# A nanobody on a lipoate protein ligase domain

The surface this nanobody covers is mostly strand and loop. A stretch of sheet leads into a loop rich in hydrophobic side chains, and a second loop nearby presents an arginine. It belongs to a lipoate protein ligase C-terminal domain-containing protein from Lactobacillales.

Target sequence: QRQMCIRDRYTIERNVRYPAGKISTFANVENSIIKNLKIYGDFFGIKDVQDIENLLIGCKYEYRDVFERLKTIDTTQYFSRMTVEEVAKAIVS

Starting nanobody: QVQLQESGGGSVQAGGSLKLSCAASGRSIRDADLGWFRQAPGQDREFVATIDWDGGTEYADSVKGRFTISRDNAKNTGYLQMNSLKPEDTAVYYCAALYPAPYYGRRGELYWGQGTQVTVSS

The predicted pose of the binder on its target:
């Protein structure tokens, strides 16, 4: 991660490019918890990514926790041709 | 503003063929990736095919070998050739155009057409 921080509050920007499109995410993290999330990028999707942003507020900023939360919905409605693993990695390493 | 208008839908017997067109106006599609999606009654809209700006294609498994997506940038139009049609292909088909953002941290522009009905009878 490019913006590692040792404080209990920080912002992480991640930018990833997949064959299906680019994703940029901005996570505000406090005490290891996602307090806010914004998702940008180029992807075919039917539903608004705000649903994903809201779903992940309150989730631990760790891959397994984000992955498990994402599995509770059909992420292909937001990111066509991307796997849940790819979406999770775009949010947290 | 980009507008997409699908045409070429209709009714056909199983085994038949249809060719859908997606005419774009307002902006050239040469900078866009194009996609076709479909929605059967009571179902979520699902991916069918994409063609990127340089001609790379991808298909849903359910249509591989039967459908061909193409584009004609000079006519500002995308196409979906549908062969060996089956009753389960019955749906409203939507064209989509995705114009990528120039930088990370920006949202690409996604436009949808109004849809065209395809009905395949057994």
């Amino acid at each position: 991660q490019r913006q590692m921080c040792i404080r209990d509050r920080y912002t992480i920007e991640r930018n990833v490019r997949y064959p299906a499109g680019k994703i940029s995410t901005f996570a505000n993290v406090e005490n290891s918890i996602i307090k806010n999330l914004k998702i940008y990028g180029d992807f075919f999707g039917i539903k608004d990514v705000q649903d994903i942003e809201n779903l992940l507020i309150g989730c631990k900023y760790e891959y397994r926790d984000v992955f498990e939360r994402l599995k509770t919905i059909d992420t292909t409605q937001y990111f066509s041709r991307m796997t849940v693993e790819e979406v999770a990695k775009a949010i947290v390493s | 503003q980009v507008q997409l208008q699908e045409s070429g839908g209709g009714s056909v017997q199983a085994g038949g063929s249809l060719k859908l067109s997606c005419a774009a106006s307002g902006r050239s599609i040469r900078d866009a990736d194009l996609g076709w999606f479909r929605q059967a009654p009571g179902q979520d809209r699902e991916f069918v095919a994409t063609i990127d700006w340089d001609g790379g294609t991808e298909y849903a498994d359910s249509v591989k070998g039967r459908f061909t997506i193409s584009r004609d940038n000079a006519k500002n139009t995308g196409y979906l050739q549908m062969n060996s049609l089956k009753p389960e292909d019955t749906a409203v088909y939507y064209c989509a155009a995705l114009y990528p953002a120039p930088y990370y941290g920006r949202r690409g522009e996604l436009y949808w057409g109004q849809g065209t009905q395809v009905t395949v009878s057994s």

All structures and binding effects described here are computed predictions, not measurements. Numbering is sequential along each chain, with no antibody scheme, and residues are the binder's unless marked as the target's.

In the starting model, D33, F37, T50, A96, L98 and L110 surround target F44. The CDR3 backbone hydrogen-bonds to target G41 and D42, while F47 and E58 meet target R81. Each trial modifies the best design so far.

## The target strand and the F44 loop

Trial 1. Provided G35S, Y104R and R107A are present, the binder's hold is predicted to loosen greatly. Originally G35 grazes target F44, Y104 lies against target N15 and K22, and R107 hydrogen-bonds to the backbone of target I39. The variant cannot be placed reliably. Losing that bond or bringing arginine near a lysine could hurt, but neither effect is isolated.

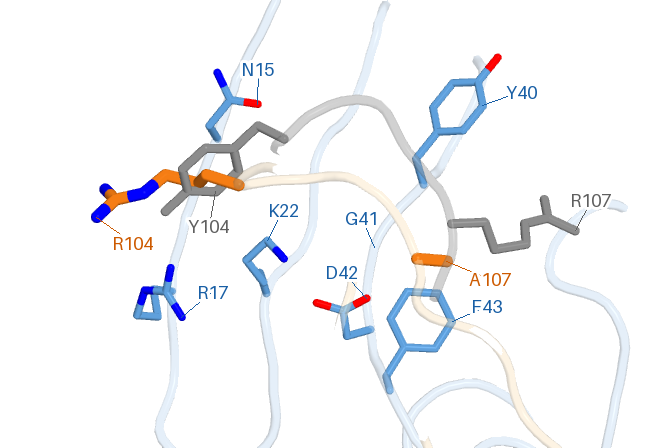
Y104R and R107A laid onto the earlier pose near target N15, K22 and Y40, with old side chains gray, new ones orange and target residues blue. The close-ups each come from a single predicted structure, whose polar contacts are dashed; the text goes by what most predictions agree on, which may be fewer bonds.

Trial 2. It would seem that L34T, P100D and G108E leave predicted affinity far lower. L34 and P100 only brush target F44 and D42, respectively, whereas the G108 backbone bonds to target G41 and D42. No dependable complex emerges, perhaps because target D42 repels the new carboxylates.

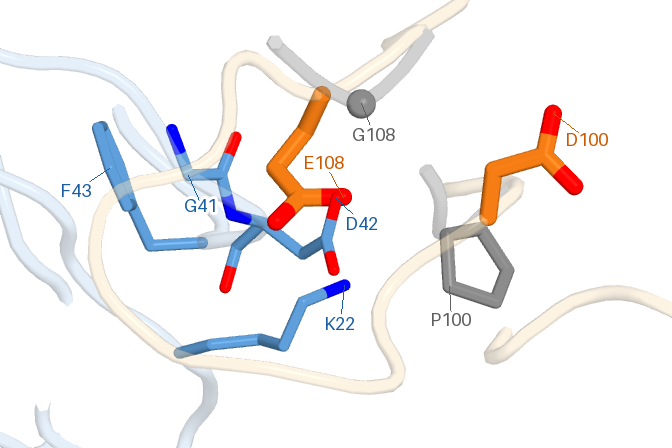
G108E and P100D laid onto the earlier pose beside target K22, G41 and D42.

Trial 3. L98N is likely a major setback for modelled binding. The CDR3 leucine rests against target D42, F43 and F44; with asparagine, the binding mode becomes uncertain. The two are similar in size, which suggests that burying a polar amide at this hydrophobic spot is costly.

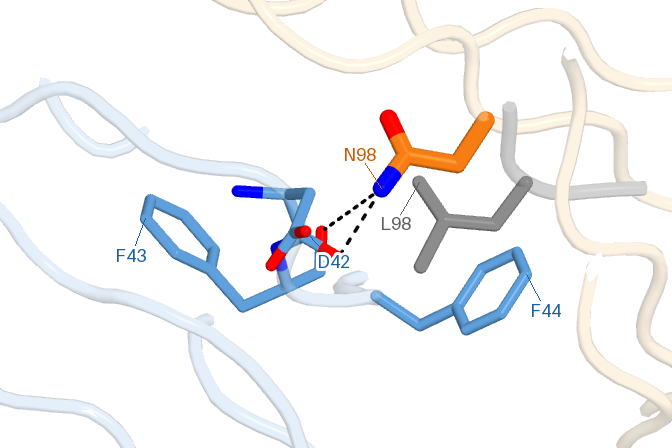
L98N beside target D42, F43 and F44.

Trial 4. Computed for G105N with G108S: weaker binding. Position 105 trades a backbone hydrogen bond to target S24 for contact with target F26. S108 keeps the backbone pairing with target G41 and adds a side-chain bond to it, but now touches target D42 without bonding. R106 loses its pairing with target G41 and A101 its bond to target K22, although R107 gains a salt bridge to target D48.

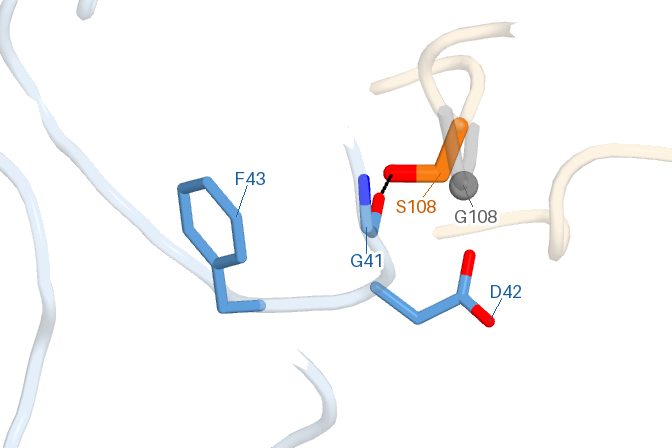
G108S beside target G41, D42 and F43.

Trial 5. Y103E, G108V and L110W, compared with the best design so far, are predicted to reduce affinity sharply. Beforehand Y103 skims target K22, G108 pairs with the target strand, and L110 leans on target F44. The variant has no convincing placement; branched valine or bulky tryptophan may crowd this close fit.

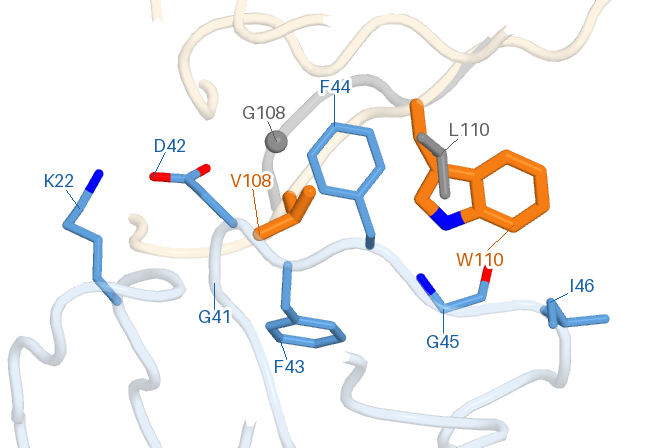
L110W and G108V laid onto the earlier pose along target G41 to I46.

Trial 6. Provided D33E, L98N and L110F are present, the modelled hold will loosen greatly. All three original side chains touch target F44, and their replacements yield no trustworthy pose. L98N, already damaging alone, could account for this without the other two.

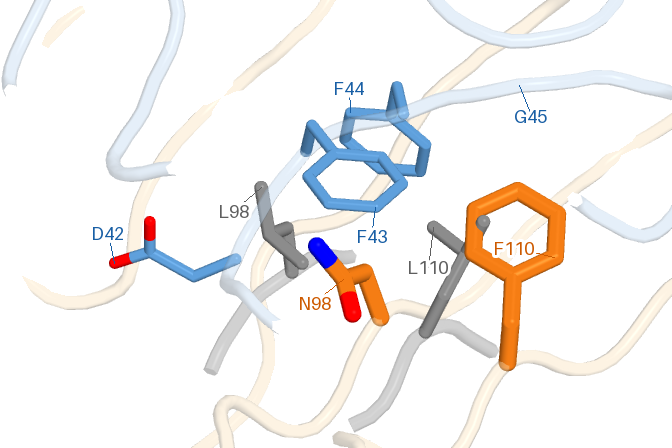
L98N and L110F beside target D42 to G45.

Trial 7. It would seem that G35T, P100R and R107M leave computed affinity much lower. G35 and P100 have only glancing contacts, with target F44 and D42, and methionine cannot reproduce the R107 side-chain bond to target I39. With the new arrangement uncertain, the cause stays open.

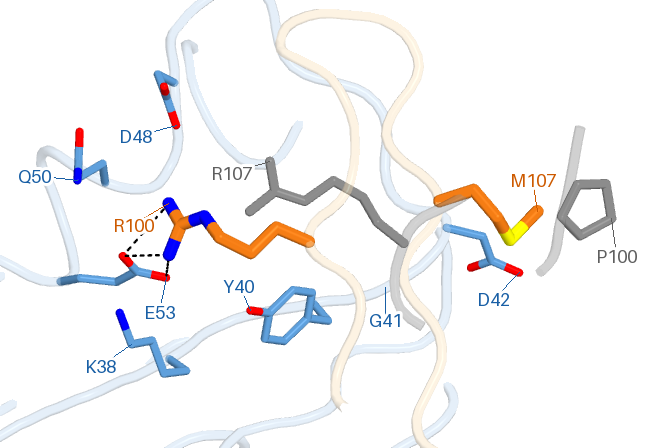
R107M and P100R with target Y40, G41, D42 and D48.

Trial 8. Combining T50R, L98I and R106Y is likely a severe setback for predicted binding. T50 and L98 flank target F44, while R106 pairs its backbone with target G41. The variant finds no reliable fit. A charge beside the ring, or altered branching at position 98, might disturb the packing.

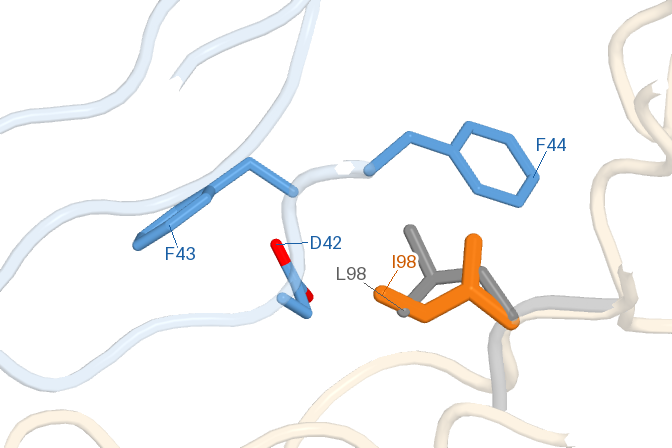
L98I beside target D42, F43 and F44.

## The sheet face and the rim around target F44

Trial 9. Computed for G105N alone: tighter binding. As in trial 4, asparagine reaches target F26, R107 bridges to target D48, and the bonds to target S24 and K22 lapse. Here, however, R106 stays paired with target G41. Covering the aromatic ring plausibly helps, and the comparison identifies G108S as the earlier liability. G105N is carried forward.

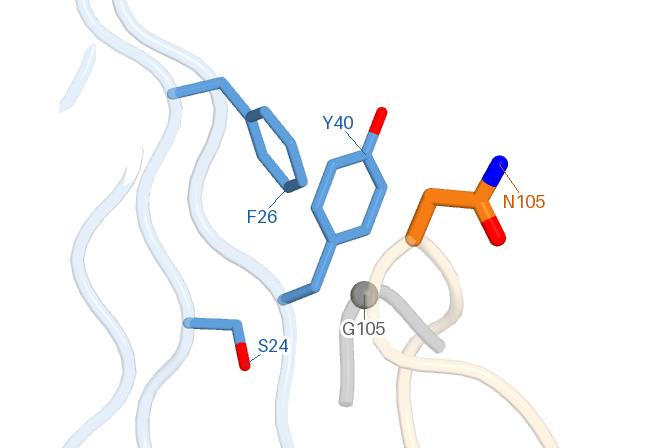
G105N with target S24, F26 and Y40.

Trial 10. T50F with A101V, compared with the best design so far, is predicted to reduce affinity. F50 keeps contact with target F44 and extends to target R81. The V101 backbone bonds to target K22 as well as D42, and further contacts appear elsewhere. These gains do not explain the decline.

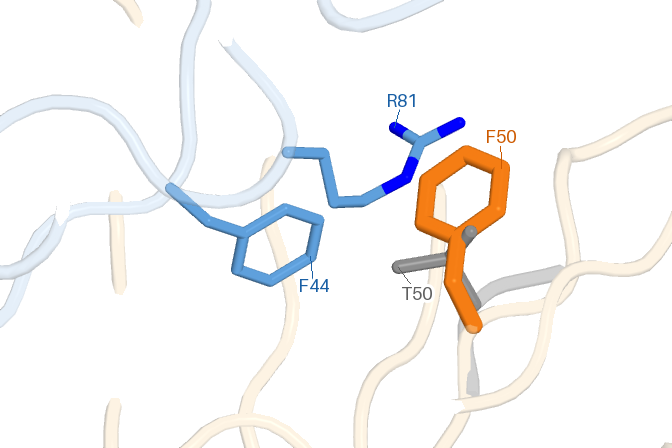
T50F with target F44 and R81.

Trial 11. Provided A101S and L110Q are present, the hold is expected to tighten. Leucine simply touches target F44 and G45; glutamine keeps the ring contact and hydrogen-bonds to the target G45 backbone. Its nonpolar stem and polar tip appear to suit this rim. Meanwhile S101 adds a backbone bond to target K22, and P100 settles against target D42. Either change may be responsible, and both are kept.

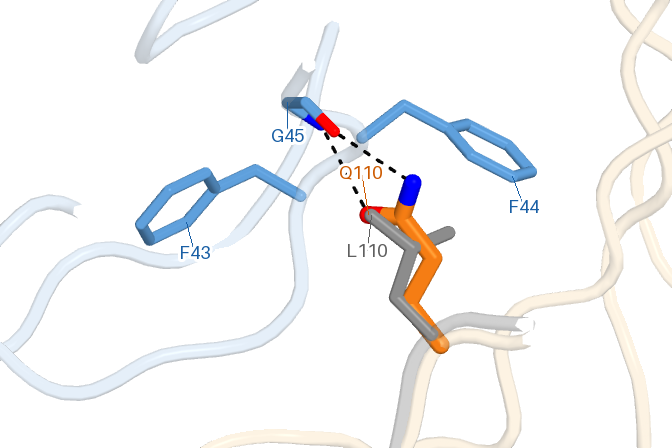
L110Q beside target F43, F44 and G45.

## Target R81 and the loop at G45

Trial 12. It would seem that D31T, W53S and E58D leave predicted affinity higher. Positions 31 and 53 make no lasting target contact before or after. E58 by now touches target R81 without its initial salt bridge, and the shorter aspartate restores the bridge, perhaps by placing the charge better. R107 also gains a bond to the target G41 backbone. All three changes are retained, with their shares unresolved.

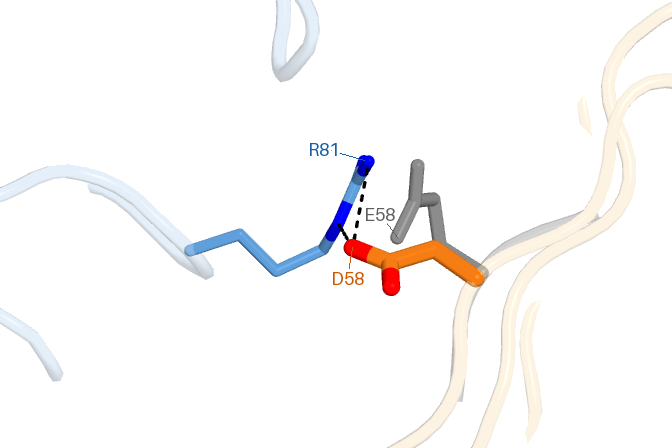
E58D beside target R81.

Trial 13. The set G35Y, S101H and Q110T is likely a large setback for computed binding. Y35 makes fuller contact with target F44, but D33 loses its own, suggesting crowding. H101 gives up the bond to target K22, and the short T110 still touches target F44 without bonding to target G45. N105 also parts from target Y40.

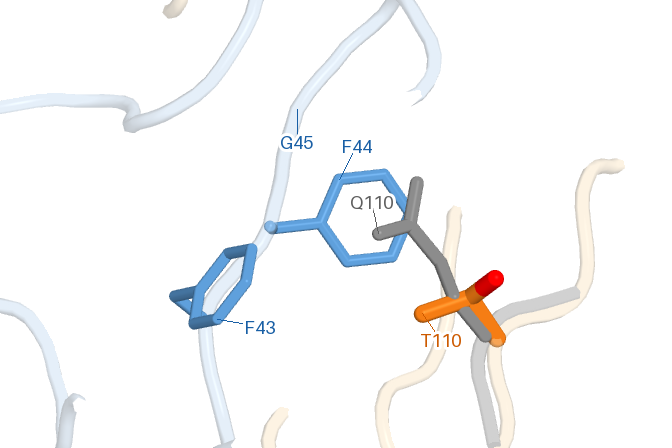
Q110T beside target F43, F44 and G45.

Trial 14. Computed for Q110A: weaker binding. Alanine loses both the contact with target F44 and the bond to target G45. R107 gains a salt bridge to target D48 but sheds its packing against target F43 and its bond to target G41. This single change suggests that position 110 needs enough length to reach the loop.

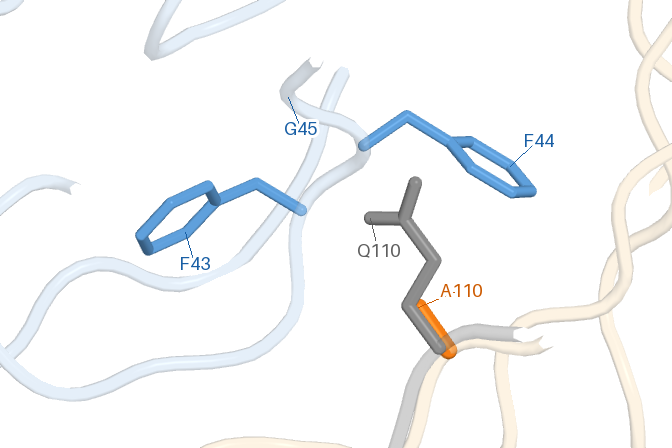
Q110A beside target F43, F44 and G45.

## CDR3 along the target sheet

Trial 15. N105L with G108D, compared with the best design so far, is predicted to reduce affinity greatly. Where asparagine covers target F26 and Y40, leucine only grazes the latter. D108 loses the backbone bonds to target G41 and D42, plausibly because a side chain fits poorly here and the two aspartates repel.

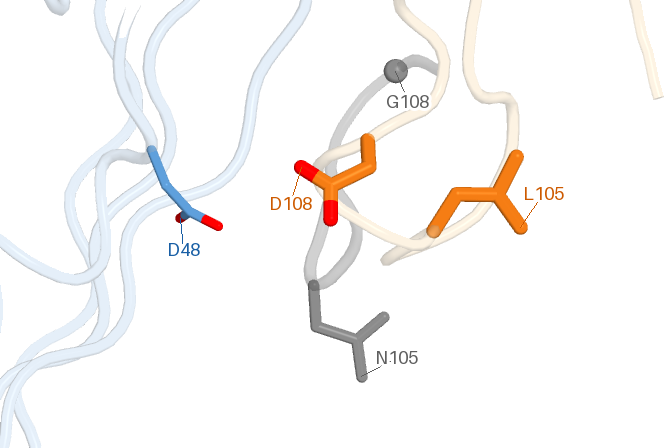
G108D and N105L, with the old binder laid onto the new pose and target D48 drawn.

Trial 16. Provided P100I and N105M are present, the predicted hold will loosen. Both replacements keep their partners, target D42 for I100 and target F26 and Y40 for M105. However, S101 loses its bond to target K22, F37 leaves target I46, and Y104 shifts from target N15 to target E13 and F26. Removing the rigid proline may reshape the loop, though methionine could also contribute.

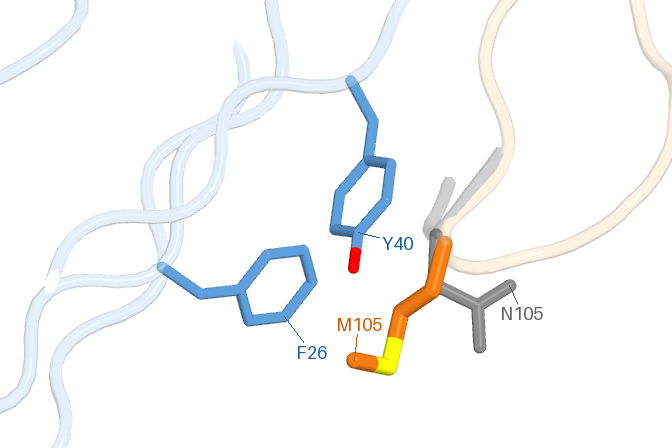
N105M beside target F26 and Y40.

Trial 17. It would seem that R106E leaves modelled affinity about where it was. Both residues pair with target G41 through the backbone, which probably explains why a charge reversal is tolerated. The arginine stays.

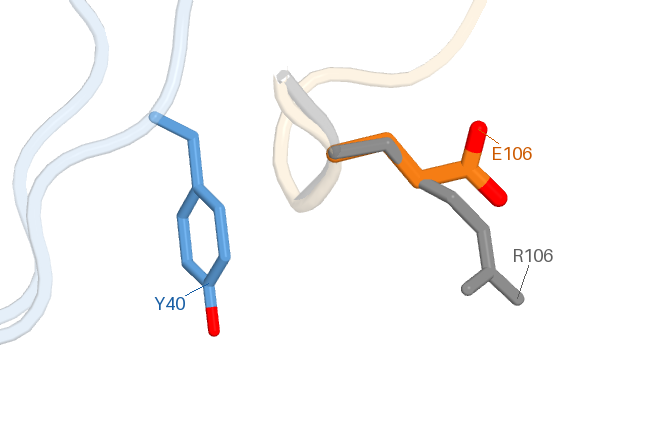
R106E near target Y40.

Trial 18. L98Q with R107T is likely a major setback for predicted binding. L98 lies against target D42, F43 and F44, while R107 now rests on target Y40 and F43 and bonds to the backbone of target G41 and F43. The variant cannot be positioned with confidence. An amide at 98 recalls trial 3, and threonine lacks arginine's reach, so either could be at fault.

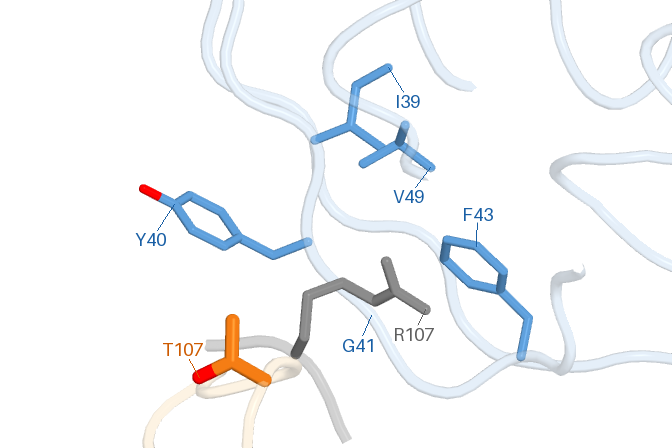
R107T laid onto the earlier pose near target I39, Y40, G41 and F43.

## CDR2 and target R81

Trial 19. Computed for D58T: weaker binding. Threonine still touches target R81, but a neutral hydrogen bond replaces the salt bridge. The negative charge therefore seems to supply something that polarity alone does not.

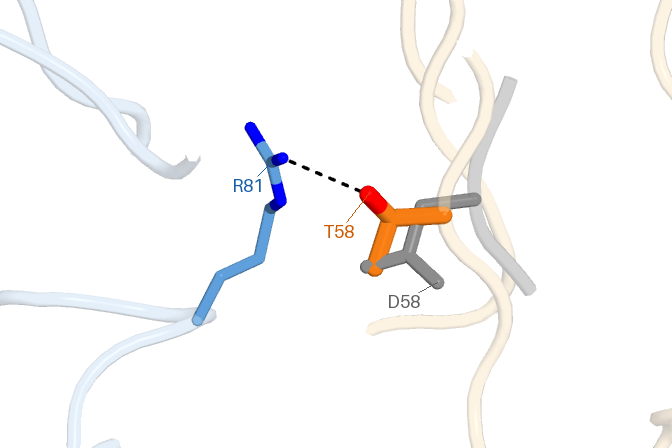
D58T beside target R81.

## The assembled interface

The best design overall comes from trial 12 and carries D31T, W53S, E58D, A101S, G105N and L110Q. It is predicted to bind far better than the starting nanobody, with a confidently modelled interface.

Final sequence: QVQLQESGGGSVQAGGSLKLSCAASGRSIRTADLGWFRQAPGQDREFVATIDSDGGTDYADSVKGRFTISRDNAKNTGYLQMNSLKPEDTAVYYCAALYPSPYYNRRGEQYWGQGTQVTVSS

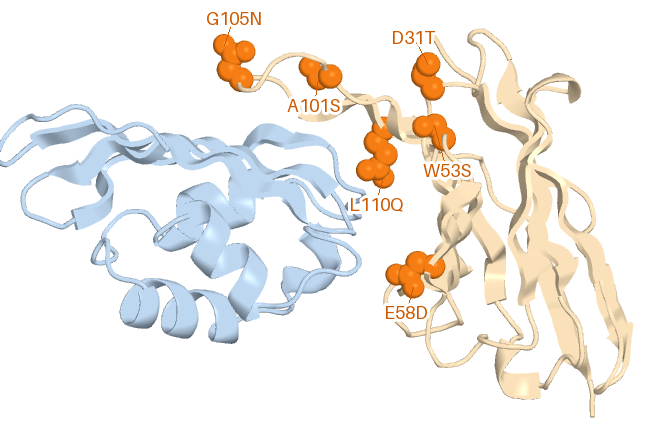
The whole final complex, with the target pale blue, the binder pale orange and side chains that differ from the start as orange spheres.

The predictions favor a largely hydrophobic cradle for target F44, with leucine at 98, and a CDR3 backbone paired with target G41, with glycine at 108. Around this core they favor asparagine at 105 over target F26 and Y40, a long polar side chain such as glutamine at 110 to reach target G45, and an acid at 58 facing target R81. Position 106 accepts either charge. Arginine at 107, proline at 100 and small residues at 35 and 50 look worth keeping, although that evidence comes only from combined changes.

The predictions argue against a polar amide at 98, a side chain at 108, a short residue at 110 and loss of the charge at 58.